# Reading an antibody interface with an XRE family regulator

A surface that mixes charge with exposed hydrocarbon is a demanding partner. Covering its nonpolar atoms is favorable, but any polar group buried along the way loses its water and needs a replacement. The site here, on an XRE family transcriptional regulator from Bacilli, combines a helix rich in lysine and arginine, a patch of leucine and isoleucine, and several acidic side chains.

Target sequence: MNEIENITVGAVLKRLRKSLKLSQEELAHRSSLDRTYISMMERNIKQPTITTIFLLSDGLEIKPSEFVQLLENEFKEYNIKRTTV

Starting antibody Fv: VH: QVQLVQSGAEVKKPGASVKVSCKASGYDFTYSFIHWVRQAPGQGLEWMGYISVYRNTTSYHQNFKDRVTMTRDTSISTAYMELSRLRSDDTAVYYCARINELLPDSEDGNIWGQGTTVTVSS VL: DIVMSQSPSSLSASVGDRVTITCKSSQSVSYDDDEFDFLAWYQQKPGKSPKLLIYWASNRVSGVPDRFSGSGSGTDFTLTISSLQPEDFATYYCQQSYDGYTFGQGTKLEIK

HC and LC denote the binder's heavy and light chains, numbered sequentially rather than by an antibody scheme. Residues without a chain label belong to the target. All structures and binding effects here are computed, not measured. Each candidate is built on the working design, the best one so far.

## 1. HC p.Tyr31Ser, HC p.Arg55Pro and LC p.Phe38Gln

The affinity prediction for this candidate is a steep decline from the starting design.

Originally, HC Tyr31 lies against Glu61, Ile62 and Lys63, and LC Phe38 against Arg15. HC Arg55, though close to the like-charged Arg30, forms a salt bridge with Glu61 and a hydrogen bond to the Asp58 backbone. Proline can supply neither bond, but the candidate cannot be placed reliably, and no single substitution can be blamed.

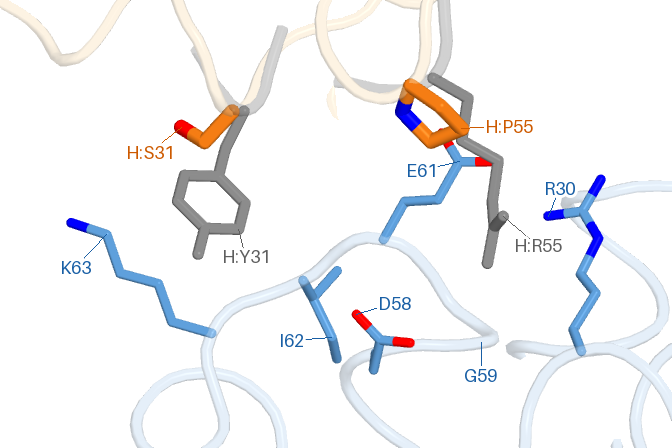
HC p.Arg55Pro and HC p.Tyr31Ser are overlaid on the earlier pose, with old side chains gray, new ones orange, and target residues including Arg30, Asp58 and Glu61 blue. Here and below, any dashes link polar atoms that lie close in one sampled model; the text counts only contacts that most of the models share.

## 2. HC p.Tyr31Ser

Alone, HC p.Tyr31Ser yields a binder predicted to grip less firmly than the working design.

No dependable pose emerges. Serine is probably too small to replace this CDR-H1 ring across Glu61, Ile62 and Lys63, where even the charged residues offer hydrocarbon stems to cover.

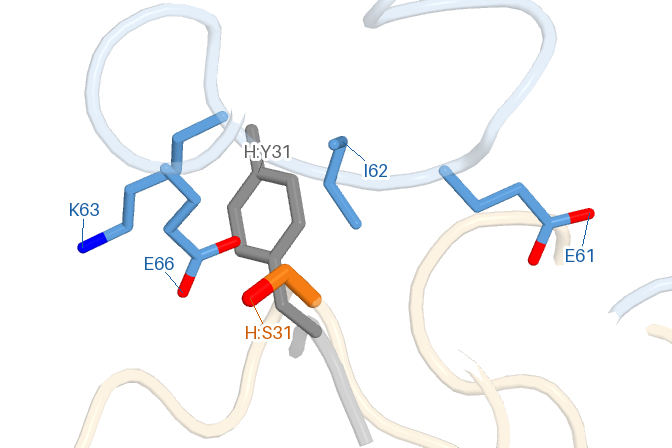
HC p.Tyr31Ser is shown beside Glu61, Ile62 and Lys63.

## 3. HC p.Ser52Phe, HC p.Arg55Glu and LC p.Tyr101Arg

In a word, the prediction is worse.

In CDR-H2, HC Ser52 hydrogen-bonds to Glu61 and HC Arg55 pairs with its charge, while LC Tyr101 only grazes Ser19 and Lys21. The new geometry is uncertain. Removing a hydroxyl and bringing an acid toward Glu61 could both hurt, as could placing arginine near Lys21.

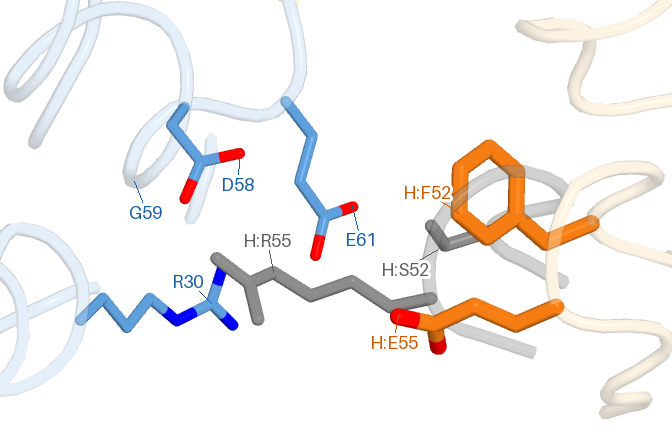
HC p.Arg55Glu and HC p.Ser52Phe appear with Arg30, Asp58 and Glu61.

## 4. HC p.Tyr31Gln, HC p.Glu101Gln and LC p.Tyr31Glu

Modelled binding deteriorates sharply after these substitutions.

They remove the HC Tyr31 ring from the Glu61 loop and the LC Tyr31 ring from Lys14 and Lys18; HC Glu101 has only marginal contact with Ser19 to lose. Lost aromatic packing is a plausible cause. Without a trustworthy pose, whether LC Glu31 reaches the lysines remains open.

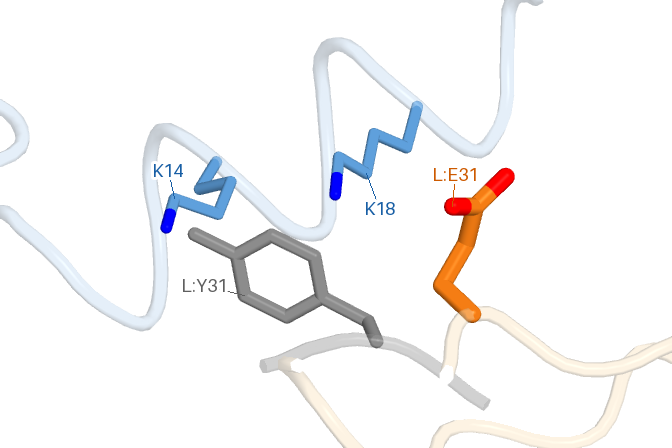
LC p.Tyr31Glu is drawn with Lys14 and Lys18.

## 5. HC p.Leu102Gln

Computed binding strength for this candidate seems higher than for the working design.

HC Leu102, in CDR-H3, rests on Leu16, Ile62 and Leu70. Glutamine packs against Leu16, Ser19 and Leu20 and adds hydrogen bonds to the backbones of Leu16 and Leu60. The likely lesson is that a greasy-looking patch can hold backbone groups that reward an amide.

The pose also shifts: LC Phe36 gains Lys18, LC Phe38 moves from Arg15 to Lys21, and LC Tyr31 leaves Lys14. The substitution is carried forward.

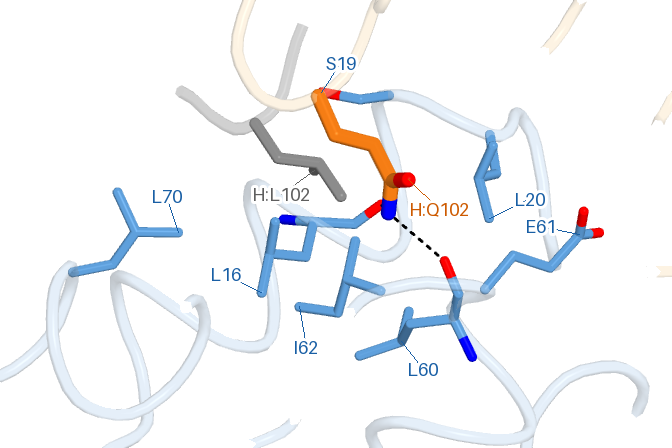
HC p.Leu102Gln sits among Leu16, Ser19, Leu20, Leu60 and Ile62.

## 6. LC p.Tyr31Asp and LC p.Glu35Asp

The affinity prediction for this pair is an improvement over the working design.

In CDR-L1, LC Tyr31 merely leans on Lys18, whereas aspartate keeps that contact and adds a salt bridge. Shortening LC Glu35 moves its salt bridge from Lys18 to Lys14. A more acidic loop appears to suit this basic helix, although the individual contributions are unresolved. Both substitutions join the working design.

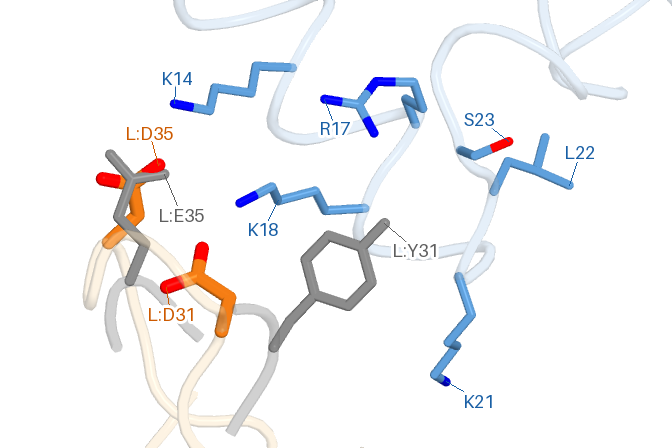
LC p.Tyr31Asp and LC p.Glu35Asp are shown with Lys14, Arg17, Lys18 and Lys21.

## 7. HC p.Tyr54Arg

This substitution yields a binder expected to hold the target less firmly than the working design.

HC Tyr54, in CDR-H2, hydrogen-bonds to Asp58 and lies against both Asp58 and Glu61. Arginine makes a salt bridge with Asp58 but gives up the packing. Elsewhere, LC Asp35 loses Lys14 and LC Phe36 loses Arg15. The new ion pair apparently fails to repay these losses, and tyrosine stays.

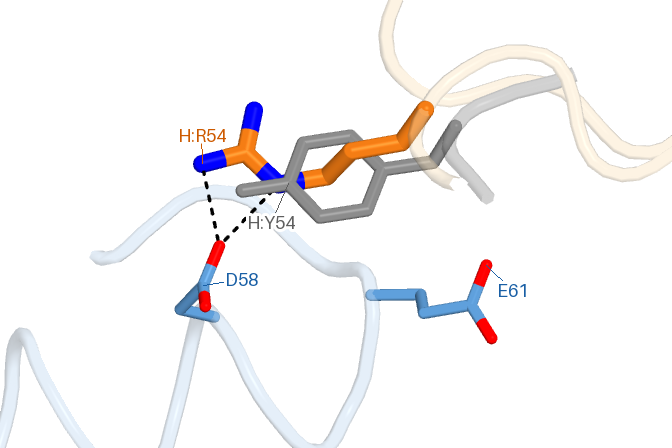
HC p.Tyr54Arg appears beside Asp58 and Glu61.

## 8. HC p.Asp28Glu, HC p.Phe33Lys and HC p.Gln102Ile

Put briefly, the predicted result is much worse.

HC Asp28 only brushes Lys63, but HC Phe33 covers Leu20 and Glu61, and HC Gln102 bonds to the target backbone. Isoleucine's side chain cannot make those bonds, and lysine would bring charge toward Leu20. Either could matter, though no reliable bound arrangement is available to check.

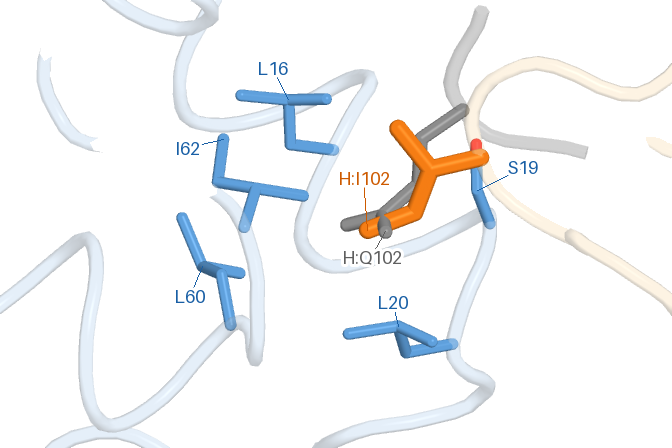
HC p.Gln102Ile is drawn among Leu16, Leu20, Leu60 and Ile62.

## 9. HC p.Tyr31Phe, LC p.Asp32Ala and LC p.Ser97Ile

Predicted binding deteriorates greatly with these substitutions.

Locally, little changes. HC Phe31 keeps tyrosine's contacts, LC Ile97 keeps the hydrogen bond from its backbone to Lys21, and LC Ala32 gives up only a faint touch on Lys18. Nearby, however, LC Asp33 and LC Asp35 lose their salt bridges to Lys14, which pairs with LC Asp34 instead. A disturbed acidic loop may contribute, but the contacts do not clearly explain so large a drop.

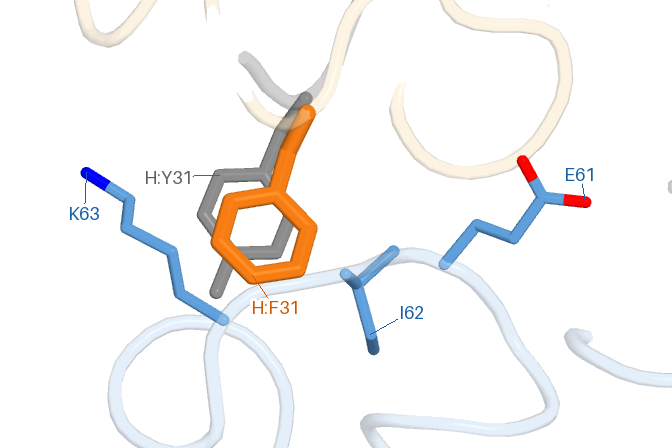
HC p.Tyr31Phe is shown with Glu61, Ile62 and Lys63.

## 10. LC p.Phe36Tyr

Modelled binding strength for this candidate seems about level with the working design.

Either ring at this CDR-L1 position rests against Arg15, and the added hydroxyl finds no evident partner. The working design retains phenylalanine.

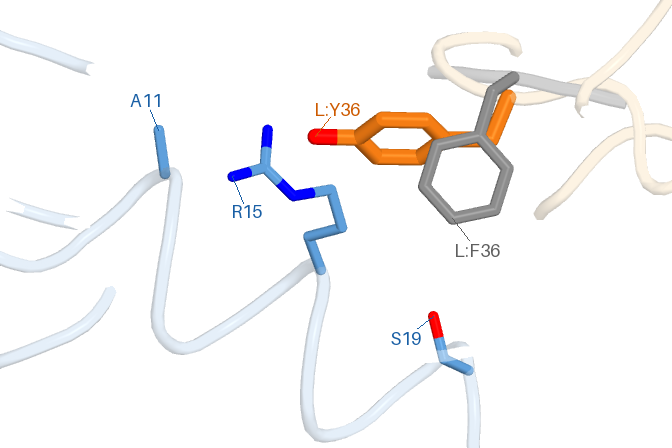
LC p.Phe36Tyr appears with Ala11, Arg15 and Ser19.

## 11. HC p.Tyr31Met, HC p.Gln102Leu and LC p.Tyr101Trp

The affinity prediction here is a large decline from the working design.

The substitutions remove the ring on the Glu61 loop, the amide bonded to Leu16 and Leu60, and LC Tyr101, which now hydrogen-bonds to Lys21. All the replacements are largely hydrophobic, so lost polar bonding may be responsible, but their positions cannot be modelled with confidence.

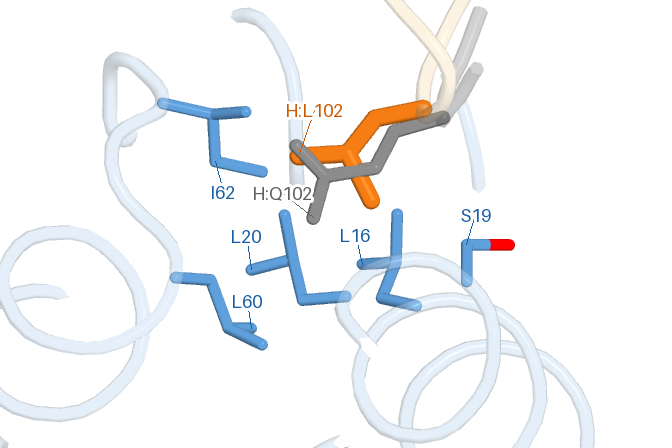
HC p.Gln102Leu is shown amid Leu16, Ser19, Leu20 and Leu60.

## 12. HC p.Gln102Val

HC p.Gln102Val yields a binder predicted to grip far less firmly than the working design.

Valine touches Leu16, Leu20 and Ile62, yet the backbone hydrogen bonds to Leu16 and Leu60 vanish. Together with candidate 5, this isolated change suggests that nonpolar contact alone serves the pocket less well than glutamine's reach and polar tip.

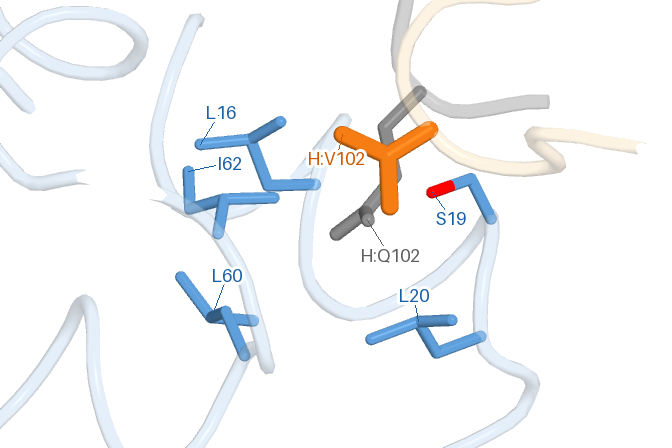
HC p.Gln102Val is drawn with Leu16, Leu20, Leu60 and Ile62.

## 13. HC p.Tyr54Arg, HC p.Asn56Asp and HC p.Asn110Gln

In a word, the prediction is better.

HC Arg54 replaces tyrosine's hydrogen bond to Asp58 with a salt bridge, this time preserving contact with Glu61. HC Gln102 trades its backbone bond with Leu16 for one with Glu61 and gains packing against Ile62. LC Phe36 picks up Ser19, while LC Asp35 loses Lys14.

Arginine alone fares worse in candidate 7, so one or both companions appear to matter. Neither HC position 56, in CDR-H2, nor HC position 110, in CDR-H3, has steady target contact before or after, so an indirect effect on loop shape or charge is only a guess. All three substitutions are kept.

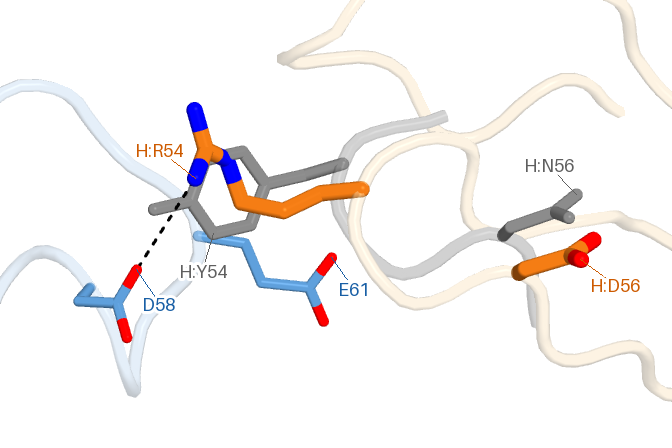
HC p.Tyr54Arg and HC p.Asn56Asp appear with Asp58 and Glu61.

## 14. HC p.Glu101Gln, HC p.Gln102Trp and LC p.Tyr98Glu

Computed binding deteriorates severely after these substitutions.

HC Glu101 now forms a salt bridge with Lys21, which glutamine exchanges for contact with Ser19. HC Trp102 covers Leu16, Leu20, Glu61 and Ile62 but lacks the backbone bonds. LC position 98 stays at the fringe of Lys21. Although LC Asp35 regains Lys14, LC Phe36 loses Ser19 and HC Asp108 approaches the like-charged Glu66. Lost polar bonds and new repulsion plausibly add up.

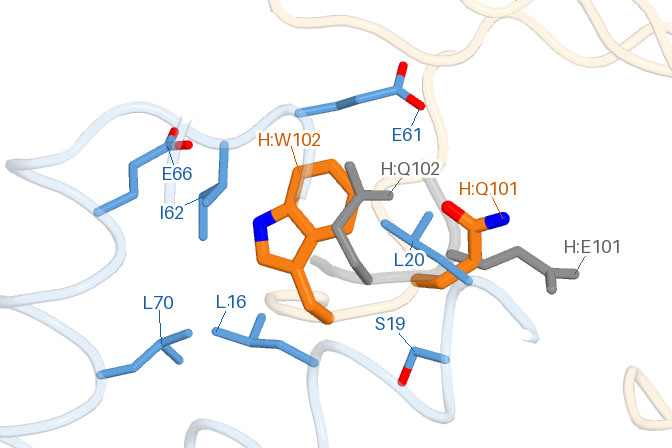
HC p.Gln102Trp and HC p.Glu101Gln are shown with Leu16, Ser19, Leu20, Glu61 and Ile62.

## 15. HC p.Ser52Asp, HC p.Leu103Asp and LC p.Tyr98Leu

Predicted binding strength for this candidate seems far lower than for the working design.

HC Ser52 hydrogen-bonds to Glu61, HC Leu103 nestles against Ile62, Glu66 and Leu70, and LC Tyr98 scarcely meets Lys21. The candidate has no convincing pose, but both aspartates would probably face target acids, and one would replace a useful nonpolar surface.

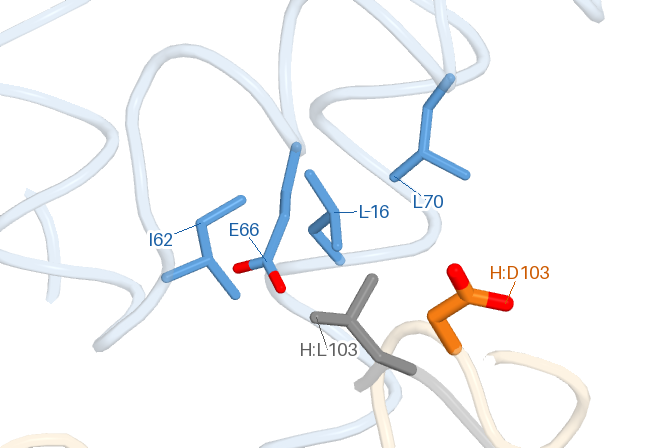
HC p.Leu103Asp is overlaid on the earlier pose near Leu16, Ile62, Glu66 and Leu70.

## The resulting design

Candidate 13 is the best overall, with predicted binding far better than the starting design's and an interface modelled with moderate confidence. It carries HC p.Tyr54Arg, HC p.Asn56Asp, HC p.Leu102Gln, HC p.Asn110Gln, LC p.Tyr31Asp and LC p.Glu35Asp.

Final sequence: VH: QVQLVQSGAEVKKPGASVKVSCKASGYDFTYSFIHWVRQAPGQGLEWMGYISVRRDTTSYHQNFKDRVTMTRDTSISTAYMELSRLRSDDTAVYYCARINEQLPDSEDGQIWGQGTTVTVSS VL: DIVMSQSPSSLSASVGDRVTITCKSSQSVSDDDDDFDFLAWYQQKPGKSPKLLIYWASNRVSGVPDRFSGSGSGTDFTLTISSLQPEDFATYYCQQSYDGYTFGQGTKLEIK

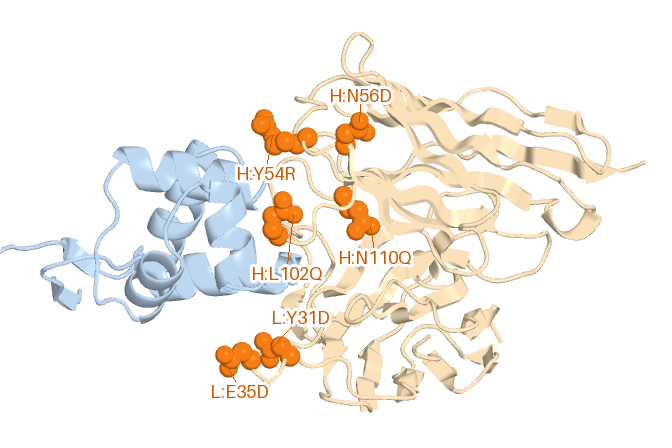
The whole final complex shows the target in pale blue and the binder in pale orange, with side chains that differ from the start as orange spheres.

## What this target wants

The predictions most clearly favor glutamine at HC 102, reaching past Leu16, Leu20 and Ile62 to bond with the backbone. Around it, they favor keeping HC Tyr31 on the Glu61 loop and, on evidence from combined substitutions only, nonpolar HC Phe33 and HC Leu103 and the small hydroxyl of HC Ser52.

Toward the basic side of the site, the preferred design presents acids: LC Asp31 and LC Asp33 engage the Lys14 and Lys18 patch, and HC Glu101 pairs with Lys21. Arg15 meets the rings of LC Trp56 and LC Phe36, where tyrosine serves about as well as phenylalanine. On the acidic side, HC Arg55 lies against Glu61, and HC Arg54 is favored opposite Asp58 only alongside its companion substitutions.

The predictions discourage hydrophobic replacements at HC 102, loss of the ring at HC 31 and, more tentatively, acids at HC 52, 55 or 103, where they would face Glu61 or Glu66.